Biochemist: The target is a phage tail protein from Candidatus Chloroploca: MAYRKLPNPFANVRYLVEVDGVPRGVFGSCSGLEVEHRHVEFYFGPDAIDLFDVYSPNHEERVILAEGIALDDMLPEWEHANAEGHVERHDGSIVAIDEFGRPCARWRFHGAWPEHLESGGAVGDRRRRIESVELICDDIRMN

The starting binder is a nanobody: DVQLVESGGGLVQPGGSLRLSCAASESIKNIPTMAWYRQGPGEQRELVAVILLEVYSNYADSVKGRFTISRDNAKNMVYLLMSNLRPEDTAVYYCNRNDEGPWGQGTQVTVSS

The predicted pose of the binder on its target:
């Protein structure tokens, strides 16, 4: 059997962004996925949820995706609506895909909204380049 | 369960071309990765080409520059255009969702003088 040397699976990783279970974009880079989660001490009483809300309100996780191609109009329209004050939060995932199409890491995010999106030029008739998008999430965890 | 049916194989001379087709039983637009594999006589199945949505494609070194993968989500089809075929390309070709079963029957490609 001839030896085949495959490239490093992370050398050409792409990041597939799914929102509400639907692929929305493929990106060349992703930063912010290594956010440290604080330990939350629970003070149990009749209203433990109120205590949890106090620890949670300022916990925002930021993810920056760059060098992207939008697969439909959702991401740009979502950011546009948010910039006009119509904040819509969505759940989704970010999947690292190696150069052979295999998922090699997955993060699930909740309560996300796009604080910033920078569009690039068109790529063909149906595709738009996304130079960067910055998502603010209530929570993001490696799955 | 998406059923995938391969077709378009046949006997072709070296240097020839073929286009393989893979018909899906359901919508594939939300399936991120589609791929073509092949298995020659007495060999293990190997990845030939992969496409992530309609955006990013990659190829085994042995076929790079000669084969082109594409997909048409509106028709639920995945294609493999094979050019400049060589005898070592002789194999049963399979379409699949990133090396996940179940596998179809495949389509035989035979490159022979």
């Amino acid at each position: 059997m001839a030896y085949r040397k495959l490239p490093n699976p992370f050398a050409n990783v792409r990041y597939l962004v799914e929102v509400d279970g639907v692929p929305r974009g493929v990106f060349g880079s992703c930063s912010g996925l290594e956010v440290e989660h604080r330990h939350v001490e629970f003070y149990f009483g009749p209203d433990a949820i109120d205590l949890f809300d106090v620890y949670s309100p300022n916990h925002e996780e930021r993810v920056i995706l760059a060098e992207g191609i939008a697969l439909d109009d959702m991401l740009p329209e979502w950011e546009h609506a948010n910039a006009e004050g119509h904040v819509e939060r969505h759940d989704g995932s970010i999947v690292a895909i190696d150069e052979f199409g295999r998922p090699c890491a997955r993060w699930r995010f909740h309560g996300a909204w796009p604080e910033h999106l920078e569009s690039g030029g068109a790529v063909g008739d149906r595709r738009r380049r996304i130079e960067s998008v910055e998502l603010i999430c209530d929570d993001i965890r490696m799955n | 369960d998406v059923q995938l049916v391969e077709s378009g194989g046949g006997l072709v001379q070296p240097g020839g071309s073929l286009r393989l087709s893979c018909a899906a039983s359901e919508s594939i637009k939300n399936i991120p990765t589609m791929a073509w594999y092949r298995q020659g006589p007495g060999e293990q199945r190997e990845l030939v080409a992969v496409i992530l949505l309609e955006v990013y494609s990659n190829y085994a070194d042995s076929v790079k520059g000669r084969f082109t993968i594409s997909r048409d989500n509106a028709k639920n089809m995945v294609y493999l255009l094979m050019s400049n075929l060589r005898p070592e390309d002789t194999a049963v070709y399979y379409c699949n969702r990133n090396d996940e079963g179940p596998w179809g029957q495949g389509t035989q490609v035979t490159v022979s003088s």

Numbering is sequential along each chain. Where do they meet?

Structural biologist: The binder's CDR1 lies against target L16 and P23, and its CDR2 against target R14, V26, I69, L71, I97 and R127. All three CDRs and framework L47 meet the target's E99–G101 loop. Every structure and outcome here is computed, without experimental confirmation.

Biochemist: Does the first trial, L52N, improve affinity?

Structural biologist: No, predicted affinity drops sharply. In CDR2, L52 rests against target V26 and I97, whereas asparagine yields no reliable binding arrangement. A polar amide probably suits those greasy neighbours poorly.

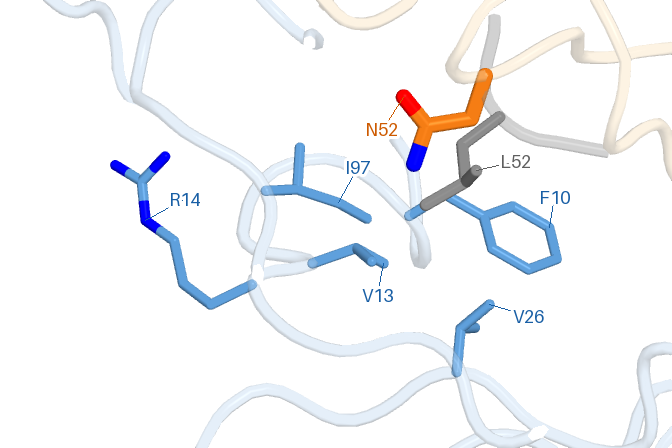
L52N near target R14, V26 and I97, with the old side chain gray, the new one orange and target residues blue. The close-ups each come from a single predicted structure, whose polar contacts are dashed; some don't hold up in repeat predictions, and the text doesn't count them.

Biochemist: How does N58G compare with the running best?

Structural biologist: It falls far short in predicted affinity. N58, in CDR2, touches target E99 and hydrogen-bonds to its backbone. With glycine the docking becomes uncertain, perhaps because the amide is gone and the chain is looser.

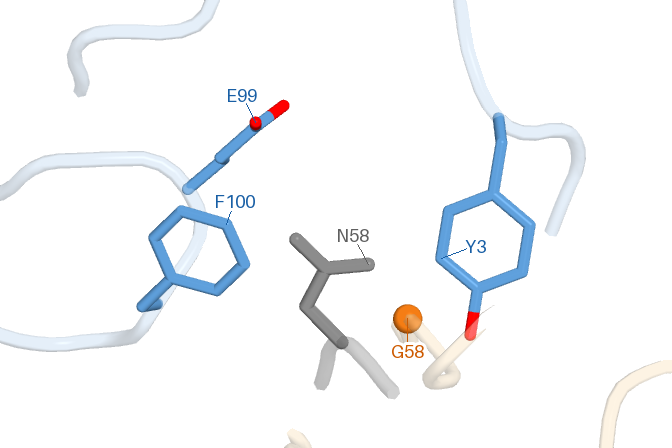
N58G beside target Y3, E99 and F100.

Biochemist: Does E54D improve complementarity?

Structural biologist: Yes, modelled binding improves, making this the running best. The CDR2 acid keeps its salt bridge to target R127 but stops packing against it. The binder shifts, bringing its V55 onto target V26, while its N58 loses packing against target E99. The shorter acid may hold the charge pair in a better overall position.

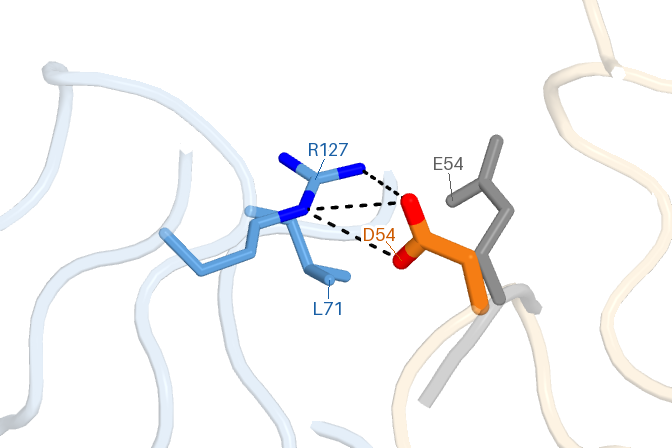
E54D with target L71 and R127.

Biochemist: What would you expect from K29R?

Structural biologist: Expect weaker binding. K29, in CDR1, has no consistent partner, and arginine only grazes target R126 and R127. The binder moves: its L53 reaches target V26, but its N30 leaves target P23, its L52 leaves target I97, and its T33 loses a hydrogen bond to target G101. Those losses probably outweigh the gain.

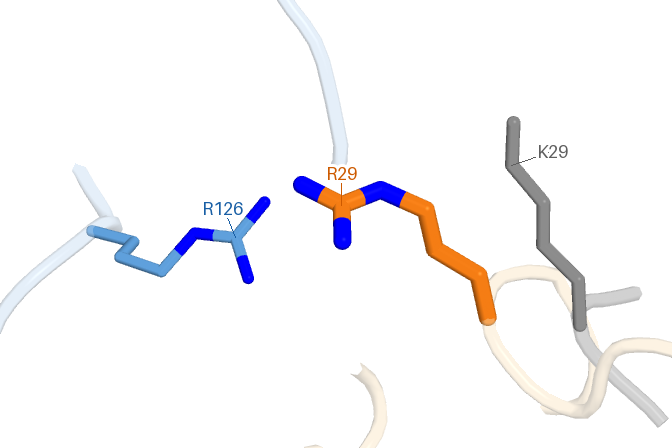
K29R near target R126.

Biochemist: Any binding benefit from V50L?

Structural biologist: None, it's a predicted liability. Either CDR2 side chain sits against target F100, and binder V55 even gains contact with target L71 and R127. The contacts don't explain the decline.

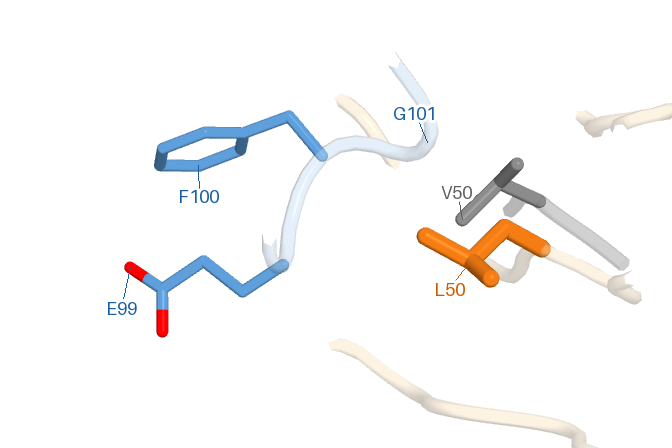
V50L beside target E99, F100 and G101.

Biochemist: Assess whether V55W damages binding.

Structural biologist: It does; predicted binding suffers badly. V55, in CDR2, nestles against target V26 and I69, but the tryptophan variant cannot be placed with confidence. The rigid indole is probably too bulky.

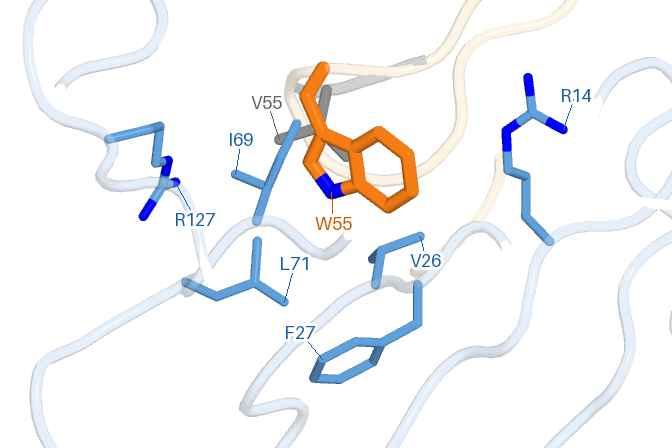
V55W laid onto the earlier design's pose, near target V26, I69 and L71.

Biochemist: Tell me whether D99W improves affinity.

Structural biologist: No, computed affinity drops. In CDR3, D99 makes no lasting contact, while tryptophan covers target F100, G101 and R102. However, the binder shifts, its V55 leaves target V26, and its N98 loses a hydrogen bond to the target G101 backbone. The added surface apparently doesn't repay that disruption.

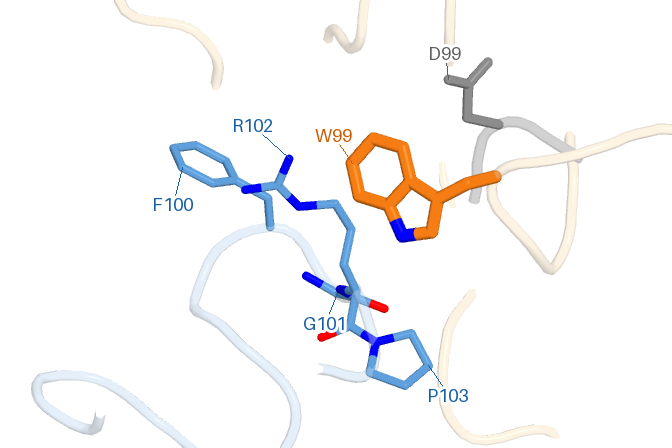
D99W with target F100, G101 and R102.

Biochemist: How does D54P measure up to the running best?

Structural biologist: It is predicted to bind far more weakly. Proline cannot replace the aspartate's salt bridge to target R127, and no convincing complex emerges. Both lost charge and a constrained CDR2 backbone could contribute.

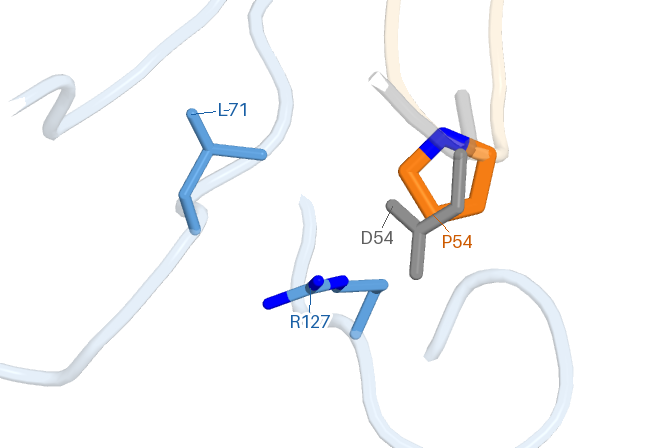
D54P laid onto the earlier design's pose, near target L71 and R127.

Biochemist: Does P32S make the surfaces fit better?

Structural biologist: No, modelled binding worsens. P32, in CDR1, leans on target L16, which serine hardly reaches. Binder V55 gains target L71, but binder Y56 loses its contact with target V26. Proline probably supplies both nonpolar surface and a useful loop shape.

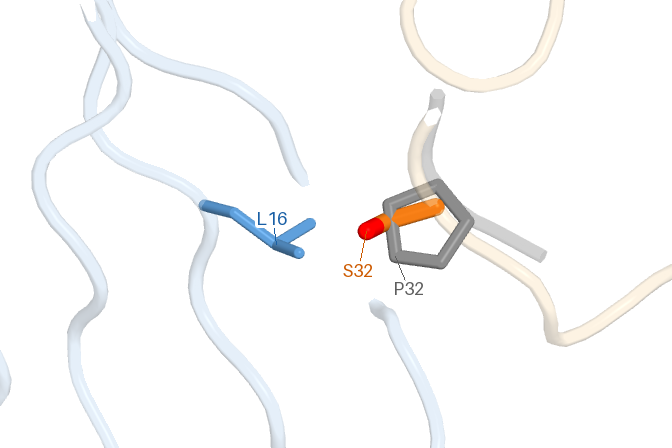
P32S next to target L16.

Biochemist: What should I expect with Y56R?

Structural biologist: Expect much weaker binding. In CDR2, Y56 lies against target R14 and V26; arginine leaves the binder's placement unresolved. Removing the ring and putting positive charge beside target R14 are both plausible causes.

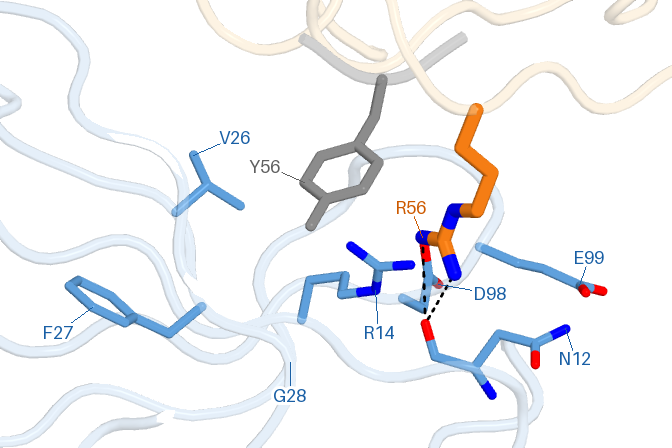
Y56R among target R14, V26, D98 and E99.

Biochemist: Any gain from L52V?

Structural biologist: None, predicted binding weakens. In the running best, L52 touches target R14 and I97, whereas valine keeps only I97. The binder shifts, its V55 gaining target L71 and its Y56 losing target V26. Together with the asparagine trial, this suggests that both reach and nonpolar character matter.

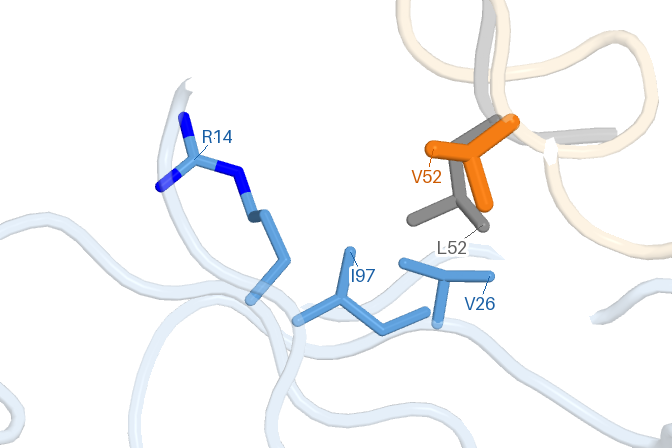
L52V with target R14, V26 and I97.

Biochemist: Does V55L harm binding?

Structural biologist: It doesn't; predicted binding improves, and V55L joins E54D in the running best. Leucine keeps valine's partners, target V26 and I69, while the binder's position adjusts. A somewhat longer, flexible side chain may fill this hydrophobic space better without tryptophan's bulk.

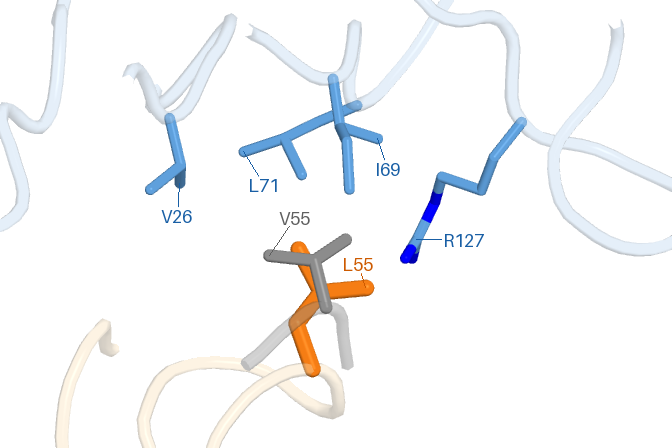
V55L beside target V26, I69 and L71.

Biochemist: Does L53I raise affinity?

Structural biologist: No, computed affinity is about steady, so leucine stays. Both isomers contact target L71 from CDR2, and moving the branch point seems to matter little.

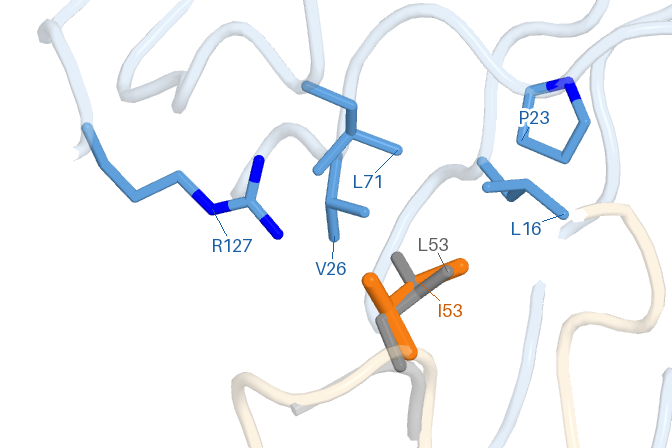
L53I near target L16, P23, V26 and L71.

Biochemist: How does L53F compare with the running best?

Structural biologist: It far outperforms it in predicted affinity and is carried forward. Phenylalanine keeps target L71 and also reaches target L16, P23 and V26. Its broad ring seems to span a hydrophobic patch that leucine and isoleucine meet only at the edge.

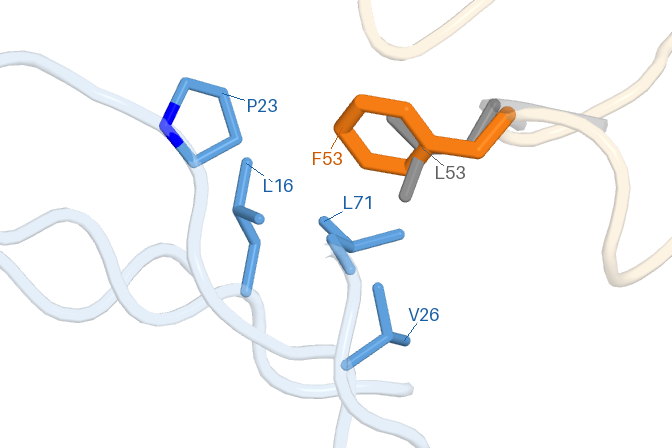
L53F near target L16, P23, V26 and L71.

Biochemist: Does T33I improve the fit at the interface?

Structural biologist: No, modelled binding worsens. T33, in CDR1, touches target G101 and hydrogen-bonds to its backbone. Isoleucine preserves the touch but lacks the hydroxyl, so the missing bond is the likely cost.

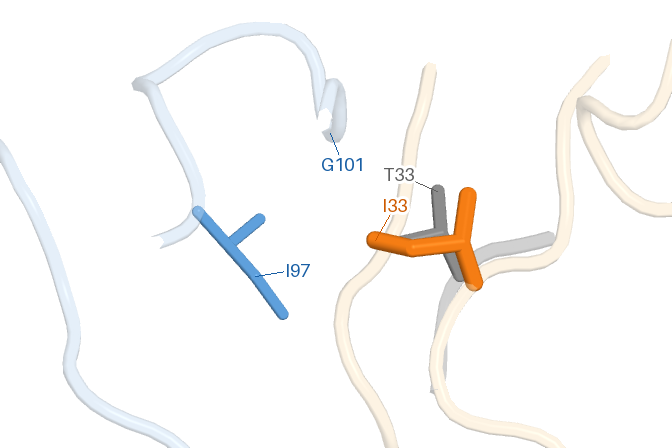
T33I with target I97 and G101.

Biochemist: What would you expect of T33Y?

Structural biologist: Expect far weaker binding. Tyrosine contacts target I97 as well as G101, but threonine's hydrogen bond disappears, and binder Y56 loses target V26. A hydroxyl at the end of a large ring is probably too far out to substitute.

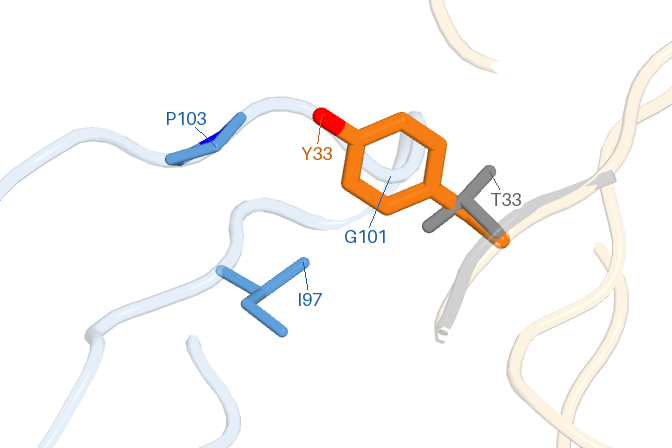
T33Y with target I97, G101 and P103.

Biochemist: Any binding benefit from L55Y?

Structural biologist: None, it's a predicted setback. Tyrosine retains target V26 and I69, adds target R14 and F27, and hydrogen-bonds to the target backbone at G28 and E67. Binder L52 gains packing against target I97, and binder D54 against target R127, while binder Y56 trades target V26 for E99. These richer contacts don't explain the decline, though the tryptophan trial also suggests that large aromatics fit poorly here.

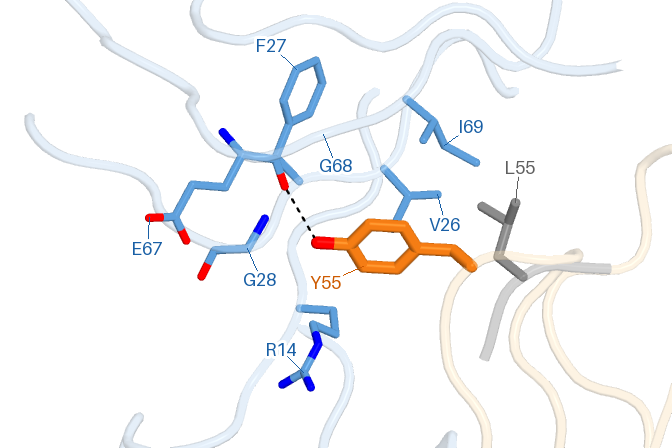
L55Y among target R14, V26, F27, G28, E67 and I69.

Biochemist: Which design is best overall?

Structural biologist: E54D+V55L+L53F, which has a confidently modelled interface and far better predicted binding than the start: DVQLVESGGGLVQPGGSLRLSCAASESIKNIPTMAWYRQGPGEQRELVAVILFDLYSNYADSVKGRFTISRDNAKNMVYLLMSNLRPEDTAVYYCNRNDEGPWGQGTQVTVSS

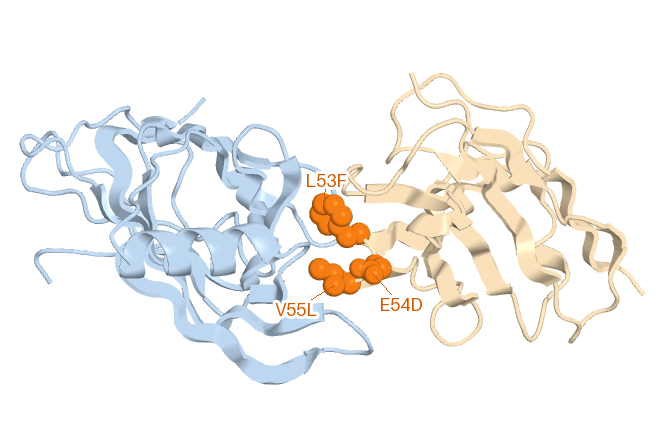
The final complex, with the target pale blue, the binder pale orange and the E54D+V55L+L53F side chains as orange spheres.

Biochemist: What does this target want from a binder?

Structural biologist: The predictions favor a CDR2 that covers the target's hydrophobic strand surface with carefully sized side chains. That means binder F53 across target L16, P23, V26 and L71, a medium aliphatic L55 on target V26 and I69, leucine at binder position 52, and the binder's Y56 ring against target R14 and V26.

Around that patch, they favor a short acid at binder position 54 for target R127, and binder P32 and V50 against target L16 and F100. Compact polar side chains hold the target loop's backbone: binder T33 and N98 at target G101, and binder N58 at target E99, although no trial edits N98 itself.

On the binder, they disfavor shortening 52, large aromatics at 55, proline at 54, arginine at 29 or 56, serine at 32, extra bulk at 50 or 99, and losing the hydrogen bonds at 33 or 58. Added contacts alone don't ensure better predicted binding.